# Mutating a minibinder against an Aeromonas DsrE family protein

The target is a DsrE family protein from Aeromonas.

Target sequence: MRPDSLCEVKTHGAGLRQSVLCIMPGRFRQSYNGPFNQESHMTQHILIIANGAPYGSESLFNALRLGIALKEEGKVDLNLFLMSDAVTAALAGQAPAEGYNLRQMLEILLAQGTRIRLCKSCTDARGITPLPLVEGIEIGTLPLLAQWTLAADKVLTF

Starting binder sequence: QKHLTEKQQRTYNLYKIRRNYVEKVAKEKGIKMSDEEIDKEVEKFFDFIFGEGWYAERRRELQ

Computed backbone of the complex, before any changes:
């Protein structure tokens, strides 16, 4: 529960409340409804930049399933930019033998309204730019990534 | 009739996306699946991503 709820304000705002804030089930932190309610009612713009190779580590898998969970929470405008080895996850022809299917996770993200773009220089360097991509994924540009970065409320890198 | 909330609509949309995929794969493999079998496959996928019990809780919310 606590993880990110570590009110970061200086423990002190009302400093001593910190000891009260570390409470058990019978006592909740209802007193902080105000600010959290505002954030939960406003659309947040989130950019995920993913670098990890598909199927070679869990980094990309974790980025994609976080994205799906964020969209499921609602009130999130999500952009996903794939760089480095992650660009290969967008290939339409991938056919993993076992385990999780990253293509389908990308397709779910697209159906949820996520915009997904690939780093062009990364696909060029890997020789895959002319290959078919998962429908809905497009090649992006550095100026677009910069615009997404500047517009985001939160930027997460995997 | 009752409108789905935004959250309920999102869950319904995810269900449809995965269901269509399961049906497509079953047809490609020549496998006939009942609605119950398809629903079970959909549940397994989402529980794998979001954690055990996730799908059942969301489905209950649609009632």
């Amino acid at each position: 529960m606590r993880p990110d709820s570590l009110c970061e304000v200086k423990t002190h705002g009302a400093g001593l409340r910190q000891s009260v804030l570390c409470i058990m089930p019978g006592r909740f932190r209802q007193s902080y409804n105000g600010p959290f309610n505002q954030e939960s009612h406003m659309t947040q713009h989130i950019l995920i930049i993913a670098n990890g190779a598909p199927y070679g580590s869990e980094s990309l898998f974790n980025a994609l399933r976080l994205g799906i969970a964020l969209k499921e929470e609602g009130k999130v405008d999500l952009n996903l930019f794939l760089m480095s080895d992650a660009v290969t996850a967008a290939l339409a022809g991938q056919a993993p033998a076992e385990g999780y299917n990253l293509r389908q996770m990308l397709e779910i993200l697209l159906a949820q309204g996520t915009r997904i773009r690939l780093c062009k220089s990364c696909t060029d360097a890997r020789g895959i730019t002319p290959l078919p991509l998962v429908e809905g994924i497009e090649i992006g540009t550095l100026p677009l990534l910069a615009q997404w970065t500047l517009a985001a409320d939160k930027v997460l890198t995997f | 009739q009752k409108h789905l909330t935004e959250k309920q609509q999102r869950t319904y949309n995810l269900y449809k996306i995965r269901r269509n995929y399961v049906e497509k794969v079953a047809k490609e493999k020549g496998i006939k699946m009942s609605d119950e079998e398809i629903d079970k496959e959909v549940e397994k996928f989402f529980d794998f991503i979001f954690g055990e019990g996730w799908y059942a809780e969301r489905r209950r919310e649609l009632q």

All structures and outcomes described here are computed predictions, not measurements, and real binding may differ.

## 1. L4W

The binder mutation L4W is a predicted gain. Position 4 lies in a loop near the N-terminus, where neither leucine nor the larger tryptophan keeps a lasting contact with the target. The binder settles into a different pose, but no contact explains the benefit. This mutant becomes the template, the best design so far, on which further mutations are made.

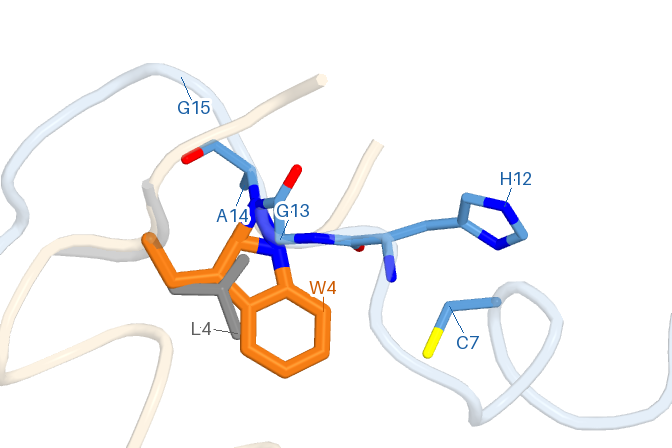
L4W near target residues C7, H12 and A14, with the old binder laid onto the new pose, the old side chain in gray, the new one in orange and target residues in blue. Dashes in these pictures mark polar contacts in a single prediction; the text goes by what most predictions agree on, which may be fewer bonds.

## 2. Y21V

Y21V, in helix 1, leaves the score about level. Tyrosine both hydrogen-bonds to target Q104 and rests against it, whereas valine can only do the latter. As the pose moves, binder L14 meets target E72 and binder F45 meets target M105, but binder K24 approaches the like charge of target R103. These changes may offset one another. The template keeps Y21.

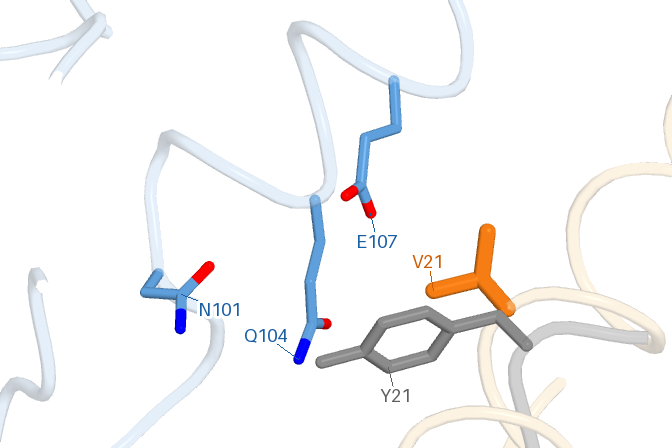
Y21V with target residues N101, Q104 and E107.

## 3. Y12E and F50L

Together, Y12E in helix 1 and F50L in helix 2 are expected neither to help nor to hurt. Position 12 has no regular partner before or after. Binder F50 covers target I68 and A69, while the smaller leucine reaches only A69. Beside it, binder I49 trades packing against target R65 for target F61. Another hydrophobic side chain seems tolerable at position 50, but neither mutation is kept.

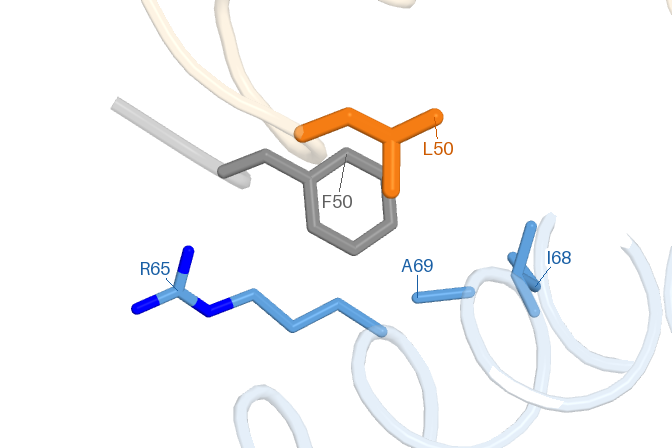
F50L beside target residues R65, I68 and A69.

## 4. E36K

The helix 2 mutation E36K brings no clear predicted change. Although the charge reverses and the pose moves, neither side chain engages the target consistently, which may be why the sign matters so little. The template is unchanged.

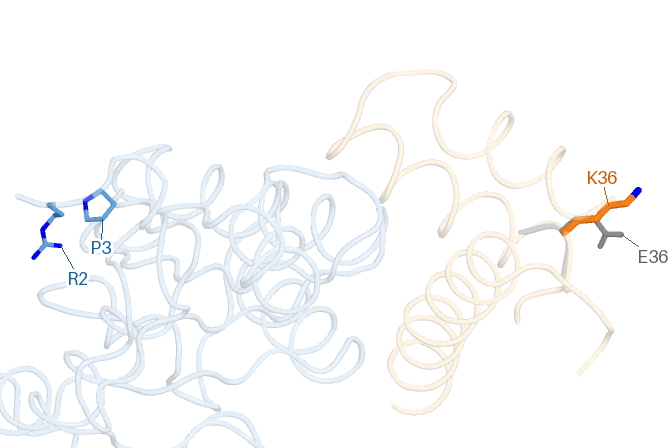
E36K with target residues R2 and P3.

## 5. R59M

The R59M mutant scores on a par with the template. A positive side chain in helix 3 becomes a neutral, hydrophobic one, but neither has a stable partner on the target. The pose alters without evident benefit, and R59 stays.

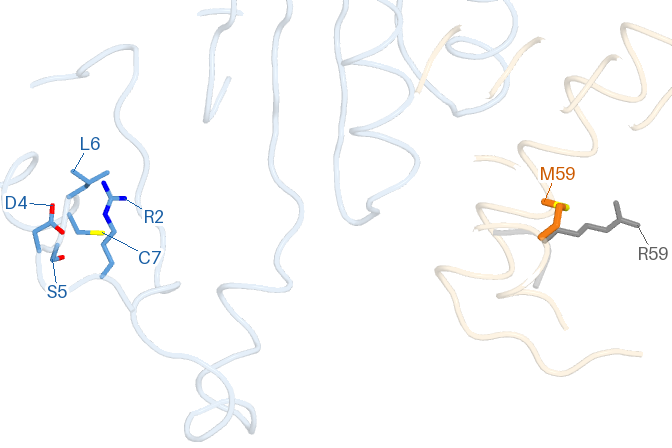
R59M near target residues R2, D4, S5, L6 and C7.

## 6. F45L

F45L, in helix 2, is expected to hurt. The phenylalanine lies against target I108, a natural hydrophobic pairing. With leucine, the binder cannot be placed reliably, so its new contacts are unknown. This particular template may depend on the larger ring to seat itself, and it keeps F45.

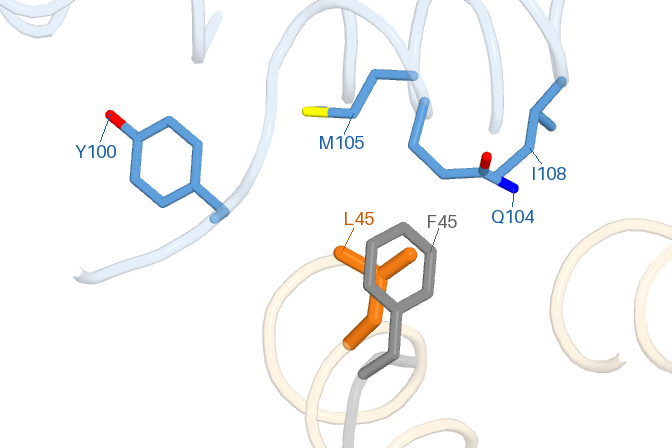
F45L among target residues Y100, Q104, M105 and I108.

## 7. D35K

D35K is roughly neutral by the score. Neither the acidic nor the basic side chain at this helix 2 position holds on to the target. A change of pose brings binder F48 against target G99, apparently to little effect. The mutation is set aside.

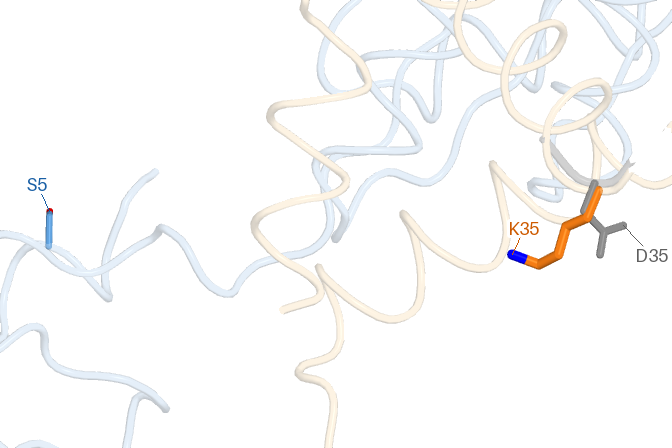
D35K with target residue S5.

## 8. Y15I

With Y15I in helix 1, the mutant is superior by the score. Neither the aromatic tyrosine nor the branched isoleucine makes a persistent target contact, so the effect is probably indirect. In the adjusted pose, binder I49 gains a hydrophobic contact with target F61 while binder I17 leaves target I108, though this exchange need not be the cause. Y15I joins the template.

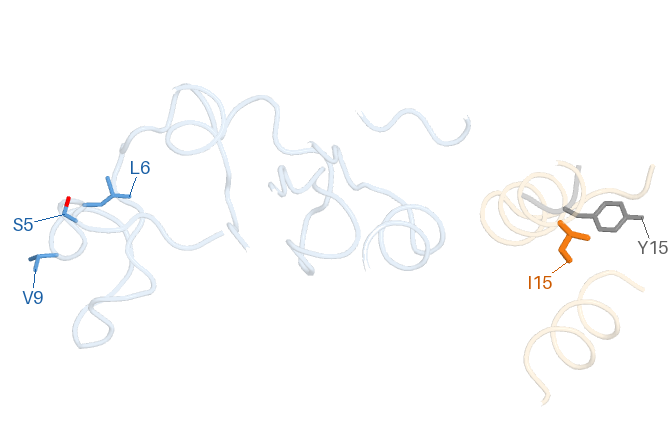
Y15I near target residues S5, L6 and V9.

## 9. I17Y

I17Y, in helix 1, gives a predicted loss. Isoleucine sits against target A111, and tyrosine touches both A111 and I108 as the binder repositions. The contacts alone do not explain the loss, though the long ring and its polar hydroxyl may suit this nonpolar patch less well than a compact side chain. Touching more of the target is not always an advantage. I17 is retained.

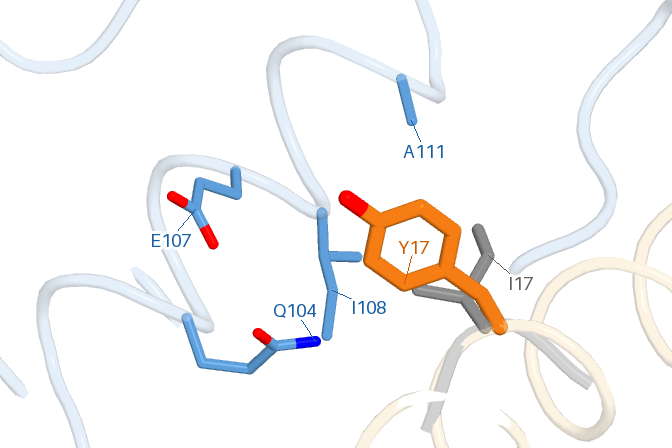
I17Y with target residues Q104, E107, I108 and A111, the old binder overlaid on the new pose.

## 10. Y21V

Made on the template that now carries Y15I, Y21V is expected to help. Here tyrosine only leans on target Q104, so valine preserves that contact with no hydrogen bond to give up. In the new pose, binder I17 regains target I108, binder R18 hydrogen-bonds to target Q104, and binder K24 forms a salt bridge with target E107.

The smaller side chain may let helix 1 fit more snugly along the target helix. The same mutation is neutral in mutant 2, so its value appears to depend on the surrounding sequence. Y21V is carried forward.

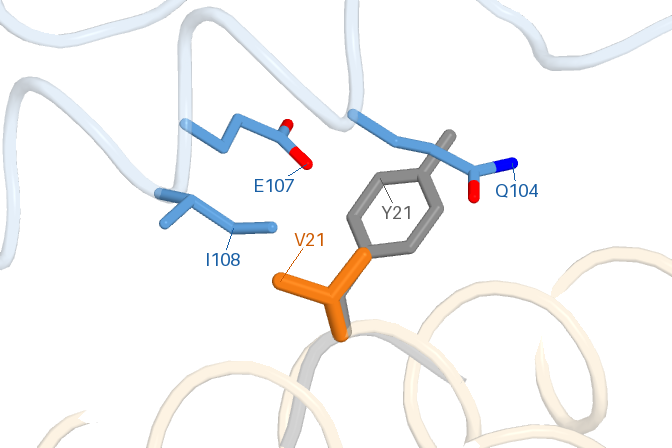
Y21V with target residues Q104, E107 and I108, the old binder overlaid on the new pose.

## 11. F45G

The F45G mutant is inferior by the score. The ring spans target M105 and I108, whereas glycine merely grazes target Y100. The interface rearranges: binder L14 loses target I68, binder I49 moves from target F61 to M105, and binder I17 picks up target Q112. Glycine probably leaves a hydrophobic gap, and its flexibility may also weaken helix 2. The template keeps F45.

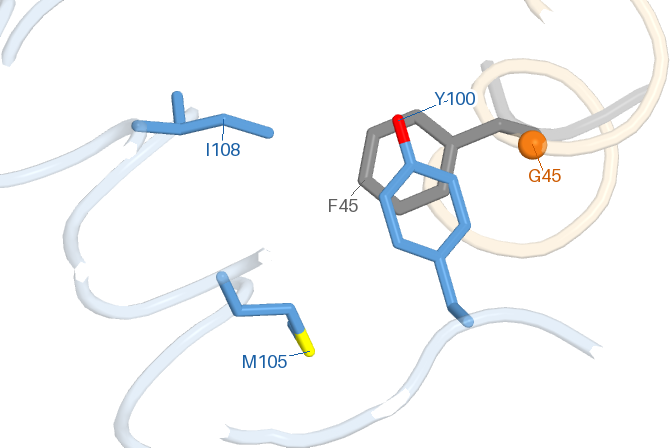
F45G beside target residues Y100, M105 and I108.

## 12. T11K

T11K, in helix 1, is a predicted loss. Threonine is tied to target E72 by both side-chain and backbone hydrogen bonding, while lysine hardly makes contact with it. A positive charge near a glutamate looks attractive on paper, but a long, flexible side chain apparently cannot replace a short, well-placed hydroxyl. T11 stays.

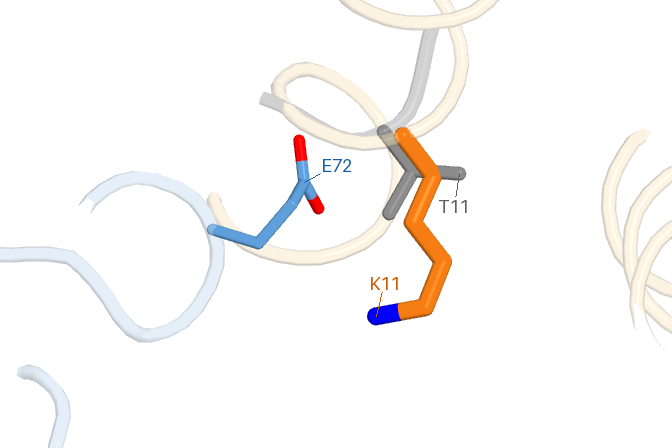
T11K with target residue E72.

## 13. D35N and E36P

Combining D35N with E36P makes little difference to the score. Helix 2 loses negative charge and the pose moves, but neither position has a lasting target contact in either form. Proline often disrupts helices and may be tolerated here because it falls near the start of one. Neither mutation is adopted.

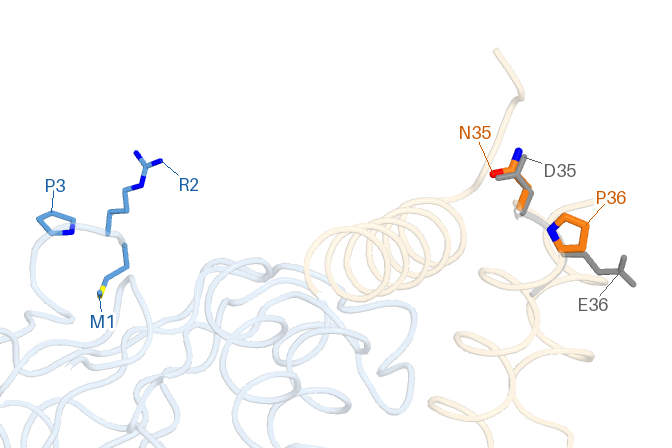
D35N and E36P near target residues M1, R2 and P3.

## 14. R18I and D39N

R18I in helix 1 and D39N in helix 2 together yield a predicted gain. Isoleucine gives up arginine's hydrogen bond to target Q104 but stays against target I108, while position 39 remains without a steady partner. Binder F45 adds target Q104, and binder I49 exchanges target F61 for I68. A nonpolar neighbor plausibly suits I108 better than a charged one, but the two mutations' effects cannot be separated. Both enter the template.

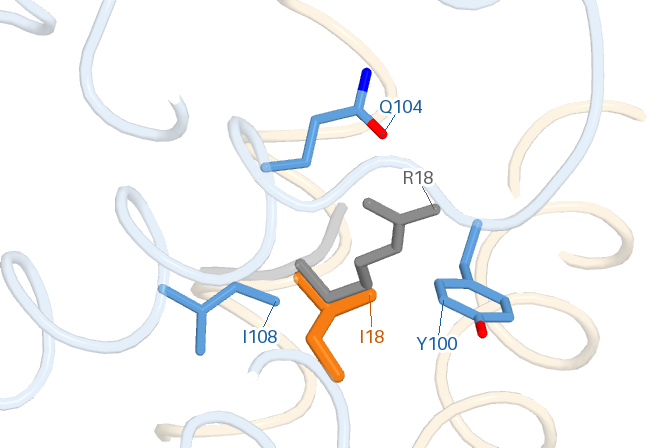
R18I with target residues Y100, Q104 and I108.

## 15. F46Y

F46Y is expected to have little effect. Although it adjoins binder F45 in helix 2, position 46 does not engage the target consistently, and the added hydroxyl finds no partner there. The template retains F46.

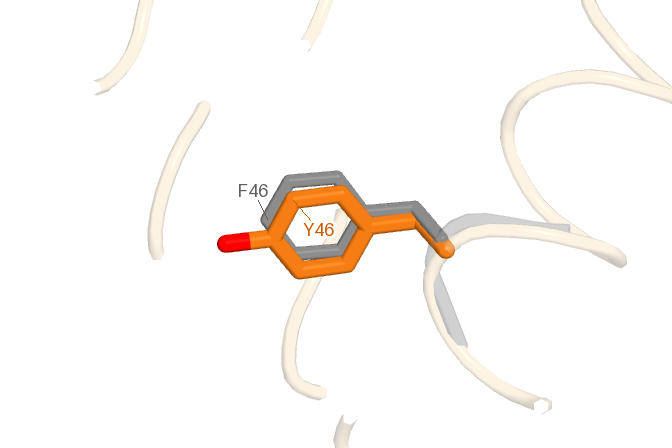
F46Y, with no target residue close enough to be drawn.

## 16. F45L

On the current template, F45L comes out about even by the score. Leucine holds target Q104 and I108 but loses M105, which binder I49 now touches. That compensation may explain why a mutation that is a predicted loss in mutant 6 is tolerated here. With no advantage to the change, F45 remains.

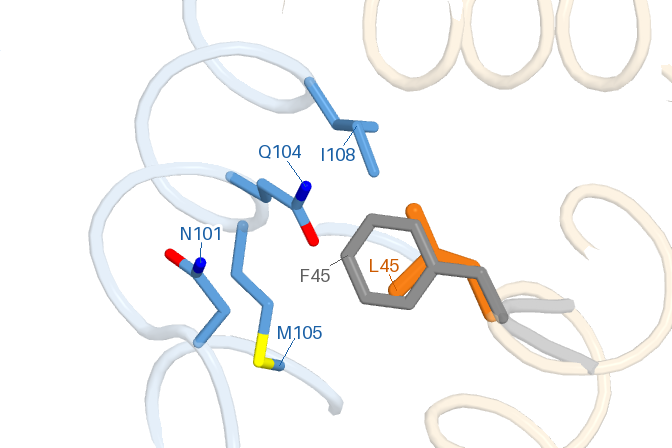
F45L among target residues N101, Q104, M105 and I108.

## 17. T11Y

T11Y is expected to hurt. The backbone hydrogen bond with target E72 survives, but the side-chain one disappears. Tyrosine also carries a hydroxyl, though presumably too far from helix 1 to serve. Taken with T11K, this suggests that threonine's side-chain bond is what counts at this position. The mutation is dropped.

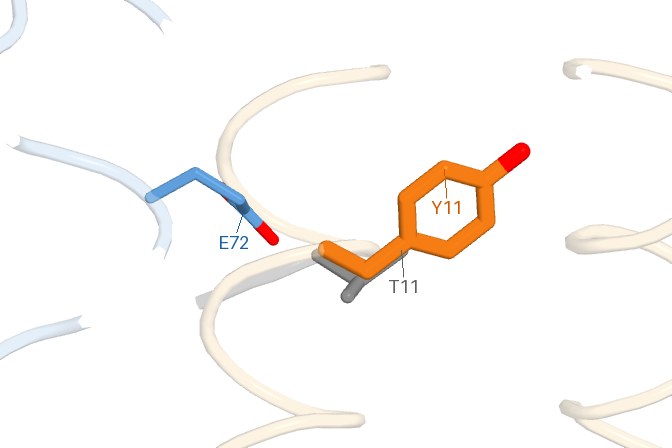
T11Y with target residue E72.

## 18. K16Q and E61A

The mutant carrying K16Q in helix 1 and E61A in helix 3 is superior by the score. Each mutation removes a charge at a position with no stable target contact before or after. The binder repositions so that its K7 lies against target E72 and E73 and forms a salt bridge with E73. Binder T11 loses its backbone hydrogen bond with target E72 but keeps the side-chain one. The new charge pairing may account for the gain, though neither mutation can be credited alone. Both are kept.

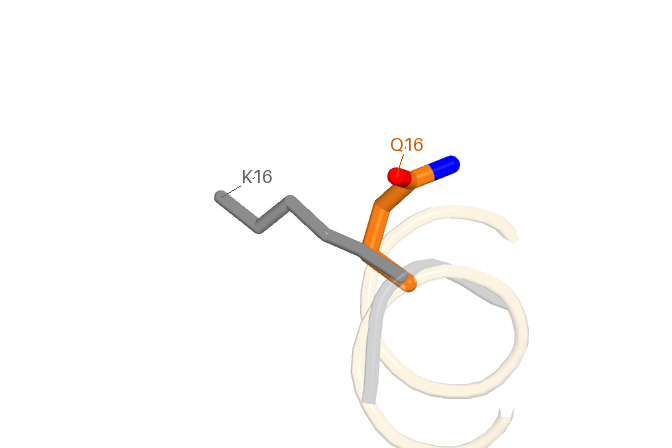
K16Q, with no target residue near enough to be shown.

## 19. K7E and F48W

K7E in helix 1 and F48W in helix 2 produce a large predicted loss. Glutamate at position 7 forfeits the salt bridge with target E73 and only brushes E72, and it is probably repelled by both. Tryptophan at position 48 keeps target F61 and Y100 but trades G99 for M105. The pose changes, restoring binder T11's backbone hydrogen bond with target E72. The reversed charge, the bulkier ring or both could be responsible, and neither mutation is kept.

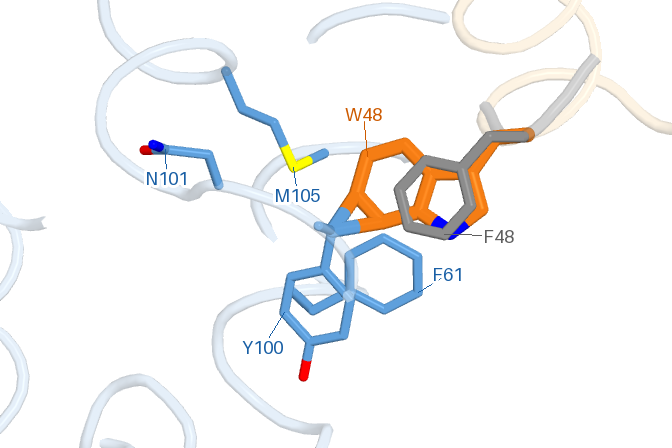
F48W with target residues F61, Y100, N101 and M105, the old binder overlaid on the new pose.

## The resulting design

Mutant 18 is the best overall. It carries L4W, Y15I, K16Q, R18I, Y21V, D39N and E61A, is far superior to the starting design by the score, and has a confidently predicted interface.

Final binder sequence: QKHWTEKQQRTYNLIQIIRNVVEKVAKEKGIKMSDEEINKEVEKFFDFIFGEGWYAERRRALQ

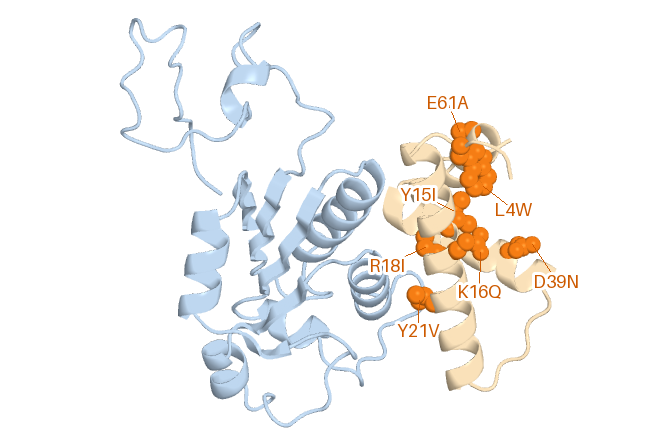
The whole final complex, with the target in pale blue, the binder in pale orange and side chains that differ from the start as orange spheres.

## What this target wants from a binder

Around the target's acidic E72 and E73, the predictions favor positive charges and well-placed hydrogen-bond donors. Binder K7 forms a salt bridge with E73, binder R58 forms one with E72, and binder R10 hydrogen-bonds to the backbone of both. Binder position 11 does best with threonine's short hydroxyl, and both lysine and tyrosine are expected to hurt.

Along the target helix bearing Q104, I108 and A111, the favored binder side chains are compact and hydrophobic: I17, I18 and V21, with V25 alongside. Tyrosine is disfavored at position 17 and, depending on the template, at 21. At the edge of this patch, binder K24 and E28 pair with target E107 and R103, respectively.

From helix 2, the predictions favor substantial hydrophobic side chains. Binder F45 covers target Q104, M105 and I108; glycine there is a predicted loss, and leucine is tolerated in only one of two templates. Binder F48 meets target F61, G99 and Y100, while binder I49 and F50, joined by L14 from helix 1, cover the area around target I68. Combining an acidic residue at binder position 7 with tryptophan at 48 is strongly disfavored.

Away from the contacts, many mutations are neutral, but some bring predicted gains along with a change of pose. The predictions favor varying such positions while preserving the binder's hydrophobic face and its polar partners for target E72 and E73.